# Swapping side chains in a minibinder for a Bifidobacterium isomerase

Our target is a peptidyl-prolyl cis-trans isomerase from Bifidobacterium.

Target sequence: MSVTEAVNFVAADREEAAARFAEVVRYNIRRYMRLTGKLQKDLAKAMGVTRPAVTQMLNGTTKIKLEQLYLAARELGVTVNDLIDDTYYRQDEDFVARMQENEKTVAGNSKPRFFVGLLSETEFVAGHGFEPWTSGL

Starting binder: NELAEIVARLLKIAPDNPNEVDFILSEAVVEEGDNALDFLKRLRKRIKEQSSEKEMKKVLKILDEFIKEHEAAEAAQ

Backbone model:
């Protein structure tokens, strides 16, 4: 391996690690929103931004500033440490990987899979009085 | 558009619950990414075609708020 190749490998590793960290944070914010019933409008108010700005943060289009992370944690009633902890992300990642192995042809790049699952849970829970906002772990 | 149909079905389950409506729309626009505004407009058209405006009055009000906000966000870019 040349010096140039070694430098490029280290740079790519840093970028991948940072991207994974950001994805964990976005995952946790969405998870705690579901658990607490907080909406994008609640986070927007807490952060002093528009609701579409929250949408862009949560879909990864824009970065979440350090101060915004703190304000999100406060609004959700959790800590910044809770938002950076990758435990639930790893569990969900493993679960999705196993489901995709079992449903390869159906579960490819289908955007509606989350909502199909939510719809099924909503129809089941409506008979039992449970709210449909929790989507797994 | 598959997502628009699924979301429209979800919205019919509890059309008078504004927090559930807001949640469903919020999740959908996160999922659509770049195409959020176009998706919201197609969803509005589908709801008007498939349901009475009386039944979906609260849904359409909230959906119009989302559309207005996303239009303003795109104009500012």
């Amino acid at each position: 391996m040349s010096v140039t190749e070694a430098v490029n490998f280290v740079a790519a590793d840093r970028e991948e690690a940072a991207a994974r960290f950001a994805e964990v944070v976005r995952y946790n914010i969405r998870r705690y929103m579901r658990l607490t019933g907080k909406l994008q409008k609640d986070l927007a108010k807490a952060m002093g931004v528009t609701r579409p700005a929250v949408t862009q943060m949560l879909n990864g289009t824009t970065k979440i500033k350090l101060e915004q992370l703190y304000l999100a944690a406060r609004e959700l009633g959790v800590t910044v440490n809770d938002l950076i902890d990758d435990t639930y992300y790893r569990q969900d990642e493993d679960f999705v990987a196993r489901m995709q192995e079992n449903e390869k042809t159906v579960a490819g790049n289908s955007k509606p899979r989350f909502f199909v699952g939510l719809l099924s849970e909503t129809e089941f829970v409506a008979g039992h009085g449970f709210e449909p906002w929790t989507s797994g772990l | 558009n598959e997502l628009a149909e699924i979301v429209a079905r979800l919205l019919k389950i509890a059309p008078d619950n504004p927090n559930e409506v807001d949640f469903i729309l919020s999740e959908a626009v996160v999922e659509e990414g770049d195409n959020a505004l176009d998706f919201l407009k197609r969803l509005r058209k589908r709801i008007k075609e498939q349901s009475s405006e009386k039944e979906m009055k609260k849904v359409l009000k909230i959906l119009d708020e989302f559309i207005k906000e996303h239009e303003a966000a795109e104009a500012a870019q």

Every structure and binding effect here is a computer prediction, not a measurement.

## I6A and E20Q

We begin with I6A in binder helix 1 and E20Q in helix 2, and predicted binding is about the same. Alanine gives up the isoleucine's contacts with target P112 and F115, and as the binder shifts, others with F115 go too. Meanwhile, Q20 settles against target V125, so gains may offset losses. We keep the starting design.

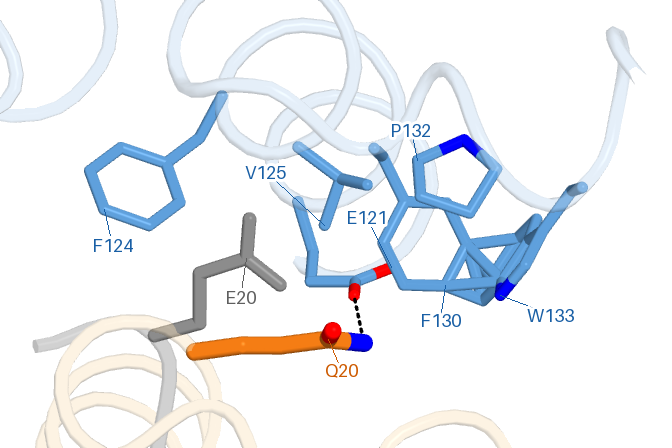
E20Q near target V125 and P132, with the old side chain gray, the new one orange and target residues blue. Throughout, dashed lines are the polar contacts of just the one model drawn; the text goes by what most predictions agree on, which may be fewer bonds.

## L10M, S26Y and F66Q

Together, L10M, S26Y and F66Q are computed to be highly unfavorable. Originally, L10 meets target F115, L118 and L119, S26 nestles against target Q40, and F66, in helix 4, lies against target R51. The mutant cannot be placed reliably, so crowding by the tyrosine is only one possible cause.

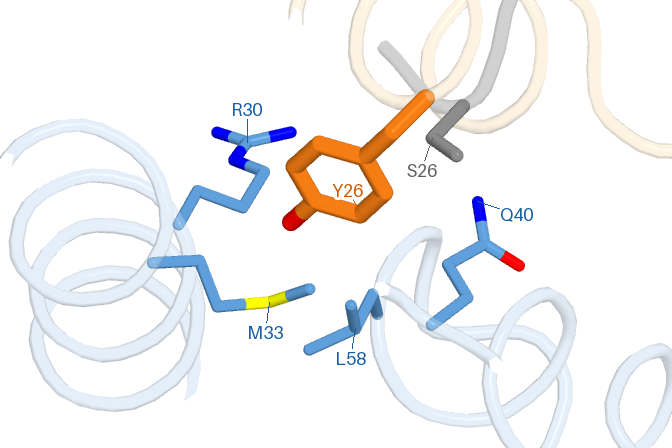
S26Y among target R30, M33, Q40 and L58.

## N19D, E20D and D22E

Three helix 2 swaps, N19D, E20D and D22E, leave predicted binding essentially unchanged. D19 and E22 form salt bridges with target K41, and E22 preserves the one to target R51. D20 hydrogen-bonds to target W133 but approaches target E131, where repulsion may cancel the benefit.

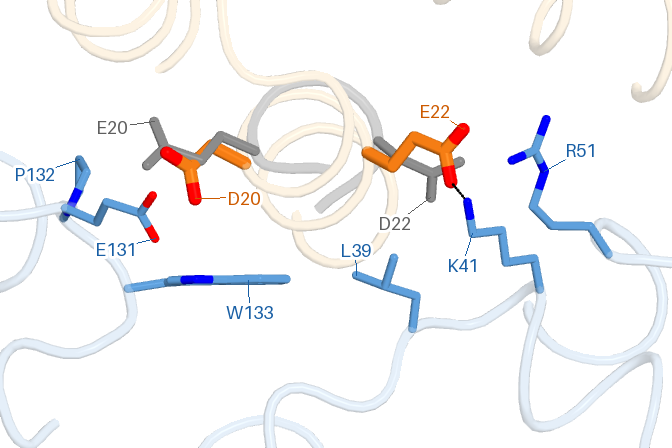
D22E and E20D with target K41, R51, E131 and W133.

## L10S and E65L

Predicted binding is weaker with L10S and E65L. The small, polar serine abandons the leucine's hydrophobic contacts, and the binder moves, taking its L3, V7 and E31 off target F115. In helix 4, E65 only grazes target R51 and its replacement finds no partner, so I suspect position 10.

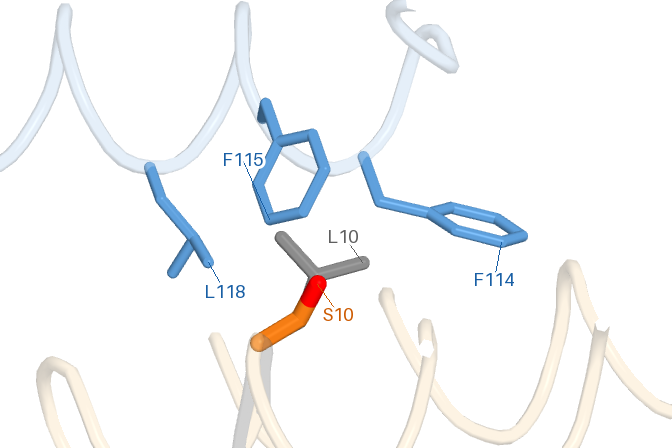
L10S near target F114, F115 and L118, with the old binder overlaid on the new pose.

## L10F, A28E and E31R

The combination of L10F, A28E and E31R is predicted to diminish binding. All three original residues touch target F115; none of their replacements holds a contact, and the binder sits differently. Added bulk and charge may suit that hydrophobic patch poorly.

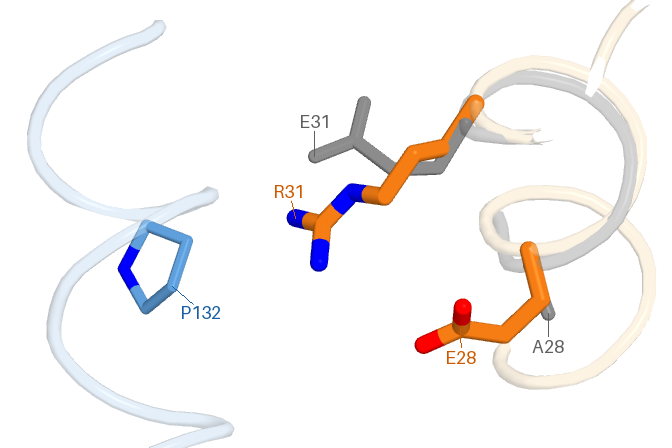
E31R and A28E with target P132, the old binder overlaid on the new pose.

## D22E, E32T and E65D

With D22E, E32T and E65D, predicted binding hardly moves. The longer E22 again reaches target K41 while keeping target L39 and R51. Position 32 stays out of contact, and 65 remains marginal. Notice that an added salt bridge need not improve a design, perhaps because water competes for exposed charges.

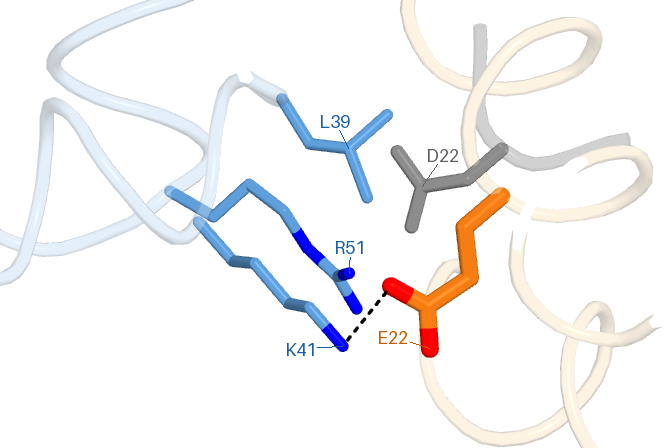
D22E with target L39, K41 and R51.

## F23I, F66L and E69Y

Next come F23I, F66L and E69Y, and predicted binding is much weaker. We remove the rings lying against target R34 and R51, along with E69's salt bridge to that same R51. Aromatic faces and acids both suit arginine, which could explain the loss, though the mutant's placement is uncertain.

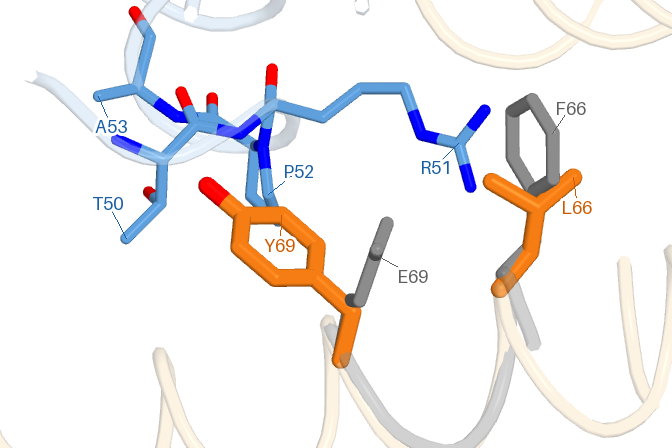
E69Y and F66L near target R51 and P52, overlaid on the earlier design's pose.

## R9Q, E31Q and E69G

The swaps R9Q, E31Q and E69G are predicted to diminish binding sharply. Position 9 has no lasting partner either way, while Q31 leaves target F115. G69 loses the salt bridge to target R51 and merely brushes target P52. Glycine may also loosen helix 4.

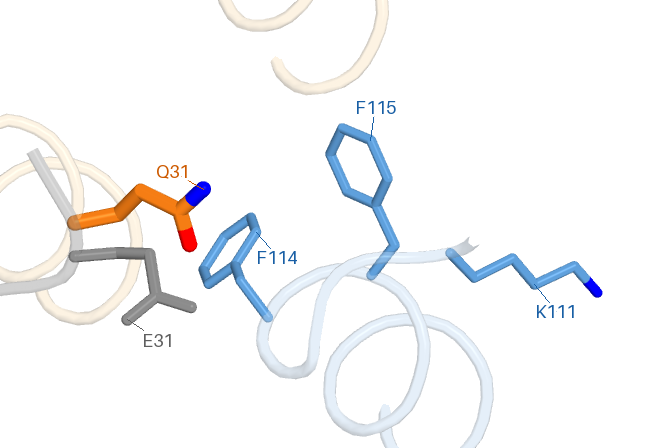
E31Q near target K111, F114 and F115.

## E2F and S26L

Pairing E2F with S26L is computed to be very unfavorable. E2, in the binder's opening loop, only skims target P112, whereas S26 is close against target Q40. Leucine may be too large or oily there, but we have no dependable structure to check.

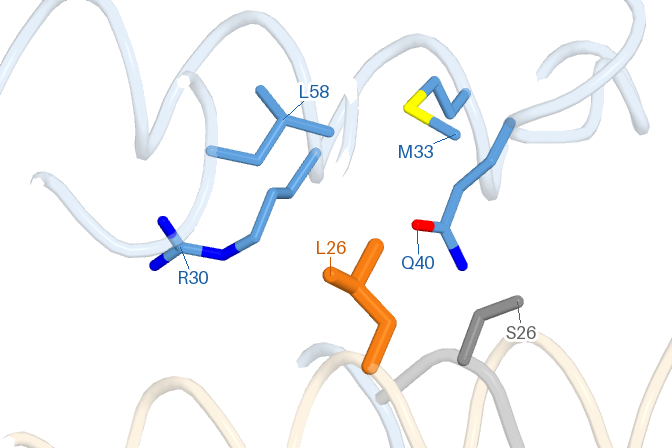
S26L among target R30, M33, Q40 and L58.

## E20G and F66D

For E20G with F66D, predicted binding is far weaker. E20 hardly reaches target P132, but F66 covers target R51. The new contacts are unresolved. An acid may be no substitute for that ring, or glycine may destabilize helix 2.

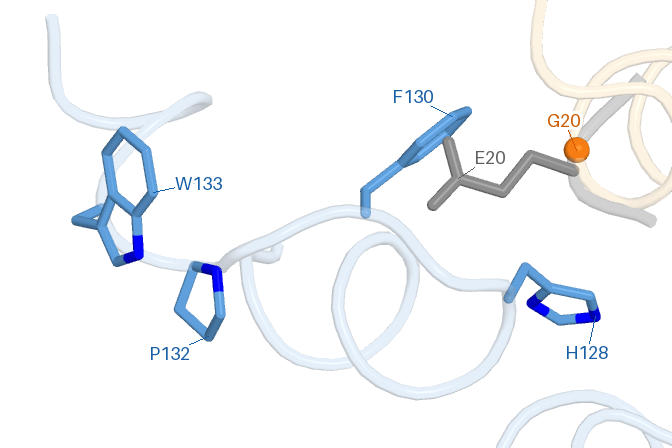
E20G near target H128, F130, P132 and W133.

## D22L, E31R and E32D

The mutant carrying D22L, E31R and E32D is computed to be strongly unfavorable, and its position is unclear. Leucine cannot retain D22's salt bridge to target R51, while E32 has no contact to lose. E31R reverses a charge beside target F115 and appears again in a weaker design, making it a suspect.

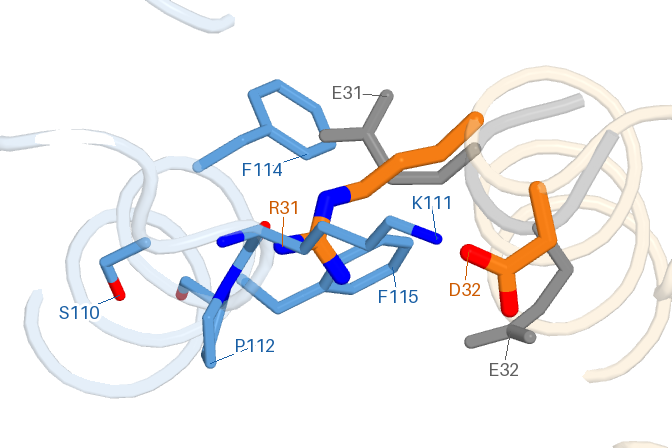
E31R and E32D near target K111 and F115, overlaid on the earlier design's pose.

## I13F, E20K and S26P

Now take I13F, E20K and S26P: predicted binding drops steeply. Both I13, in a binder loop, and E20 make only glancing contacts. S26 hydrogen-bonds to target Q40 through its backbone, and proline could distort that stretch of helix. No trustworthy complex emerges to confirm this.

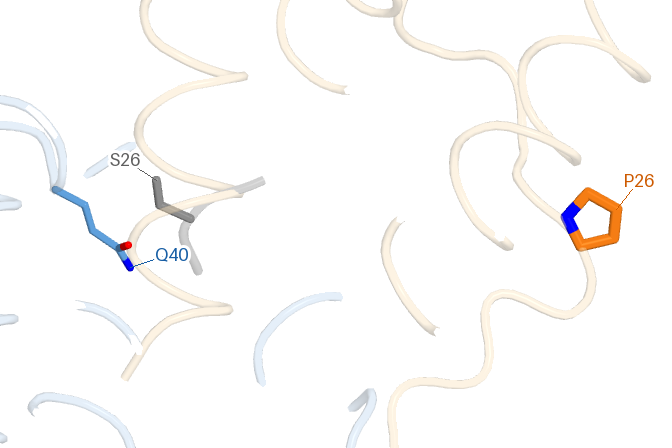
S26P beside target Q40, overlaid on the earlier design's pose.

## L3E and S26L

Combining L3E with S26L is predicted to diminish binding greatly, with no clear binding mode. L3E puts a charge where leucine meets target F115. S26L has now fared badly with two different partners, which suggests, without proving, a poor fit beside target Q40.

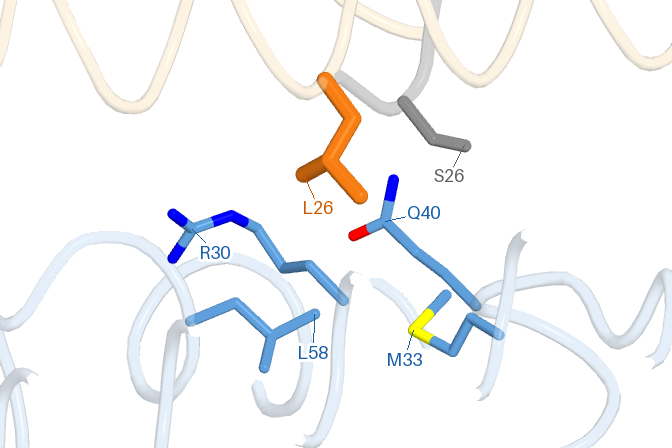
S26L with target Q40 and nearby R30, M33 and L58.

## D22A, S26D and V29A

In helix 2, D22A, S26D and V29A are predicted to boost binding. D26 keeps the backbone hydrogen bond to target Q40 and adds one from its side chain to that residue's backbone. A22 still touches target L39 but gives up the bridge to target R51, and A29 largely withdraws from target T55. The binder shifts, and its L3, I6 and V7 leave target F115.

The new hydrogen bond plausibly outweighs these losses, although the swaps are not separated. We carry all three forward as the best design so far.

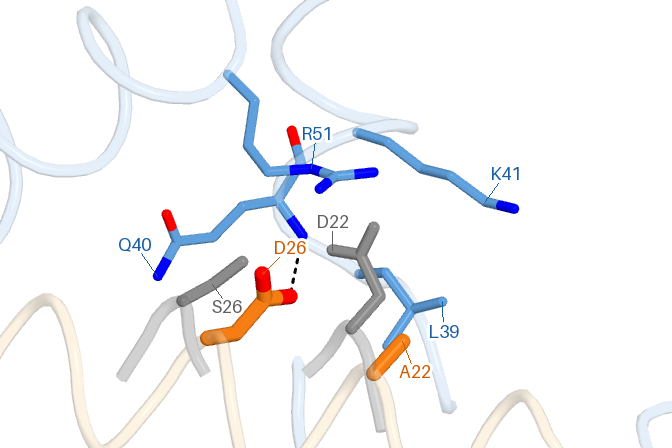
S26D and D22A with target L39, Q40, K41 and R51.

## E20S and D26A

On that new background, E20S and D26A make predicted binding much weaker. Position 20 has no lasting contact before or after. A26 retains its own backbone hydrogen bond to target Q40 but cannot make the side-chain one, and the binder slips, separating its E27 from target R34. This supports a role for the aspartate.

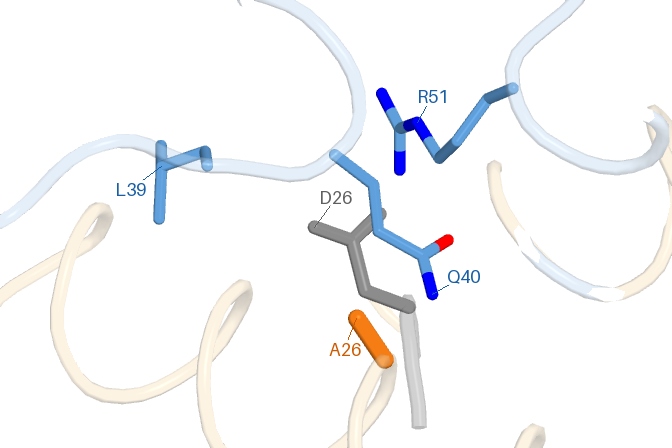
D26A near target L39, Q40 and R51.

## N19I and E20R

N19I plus E20R is computed to be highly unfavorable. N19 rests against target L39, so isoleucine might seem suitable, and E20 has no stable partner. The mutant cannot be positioned with confidence, and the old contacts do not tell us why.

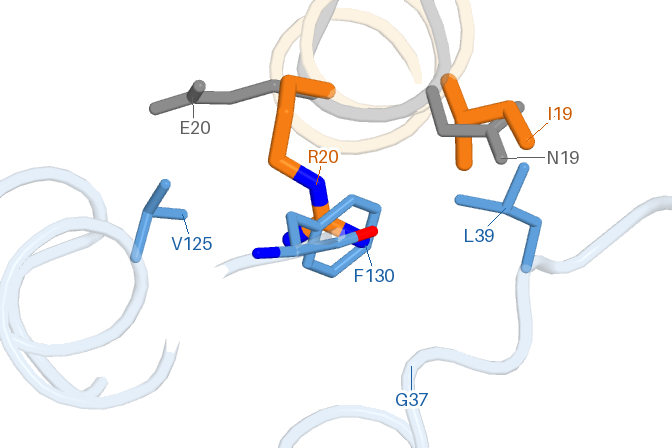
N19I and E20R near target L39, V125 and F130, overlaid on the earlier design's pose.

## A22Y and E27Y

With two tyrosines, A22Y and E27Y, predicted binding is weaker. Y22 adds contact with target K41, Y27 meets target F114, G117, L118 and E121, and helix 1 regains contacts as the binder moves. But E27's salt bridges to target R30 and R34 disappear, and the extra packing apparently cannot replace them.

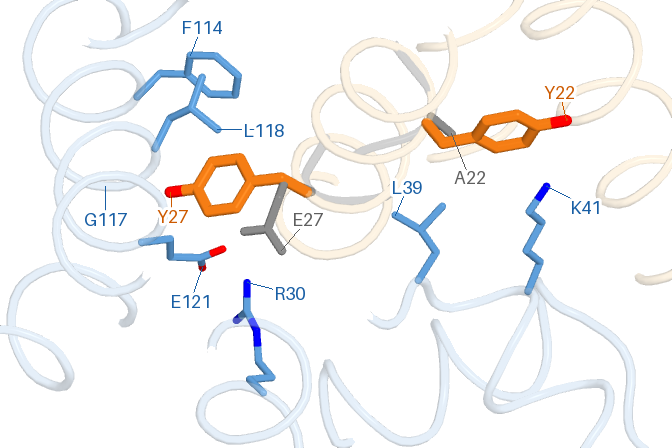
E27Y and A22Y with target R30, K41, F114 and L118, the old binder overlaid on the new pose.

## E20Q and F66Y

When we introduce E20Q and F66Y, predicted binding is stronger. Q20 gains contact with target V125. Y66 keeps a ring against target R51 and adds a hydrogen bond to it. E20Q also appeared in our neutral first mutant, so the tyrosine may contribute more, but the backgrounds differ. Both swaps join the best design so far.

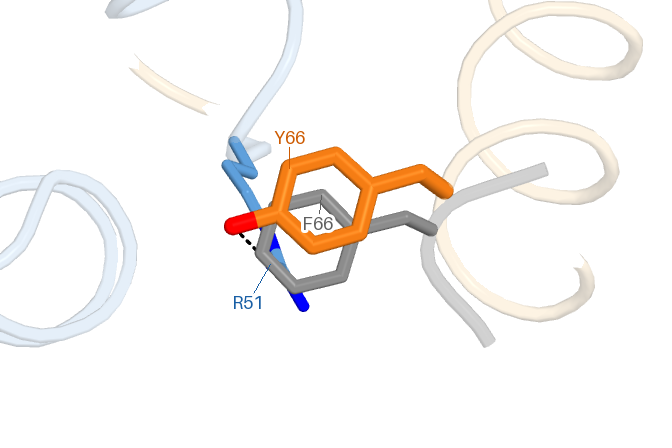
F66Y beside target R51.

## K58L and H70Q

In helix 4, K58L and H70Q are predicted to diminish binding severely. K58 has no lasting target contact, whereas H70 lies against target P52 and T55. Losing its ring is a plausible cause, though the mutant's placement is too uncertain to say.

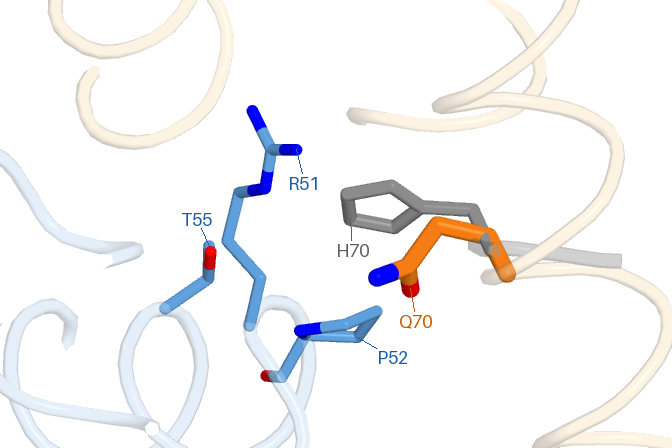
H70Q near target R51, P52 and T55, overlaid on the earlier design's pose.

## What this target wants

The best design overall carries E20Q, D22A, S26D, V29A and F66Y. Its modelled interface is confident, and its predicted binding is far stronger than at the start.

Final binder: NELAEIVARLLKIAPDNPNQVAFILDEAAVEEGDNALDFLKRLRKRIKEQSSEKEMKKVLKILDEYIKEHEAAEAAQ

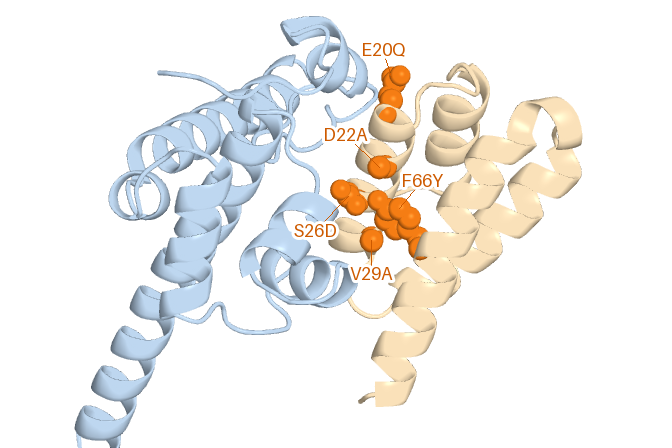
The final complex, with the target pale blue, the binder pale orange and changed side chains as orange spheres.

The predictions favor an interface carried by binder helices 2 and 4. In helix 2, they favor a short acid at 26 to hydrogen-bond with target Q40's backbone, and glutamate at 27 for target R30 and R34. Around these, F23 meets target R34, E121 and F124, V30 meets target T55, L58 and N59, and E31 pairs with target R30. Alanine at 22 and glutamine at 20 fit against target L39 and V125, respectively.

In helix 4, they favor tyrosine at 66 and glutamate at 69 around target R51, with H70 and A73 against target P52. Helix 1's original contacts with target F115 appear dispensable in this arrangement.

The predictions argue against bulky side chains, proline or alanine at 26, against removing the acids at 27 and 69, and against losing the rings at 66 and 70. Because every mutant combines swaps, each of these preferences remains an inference.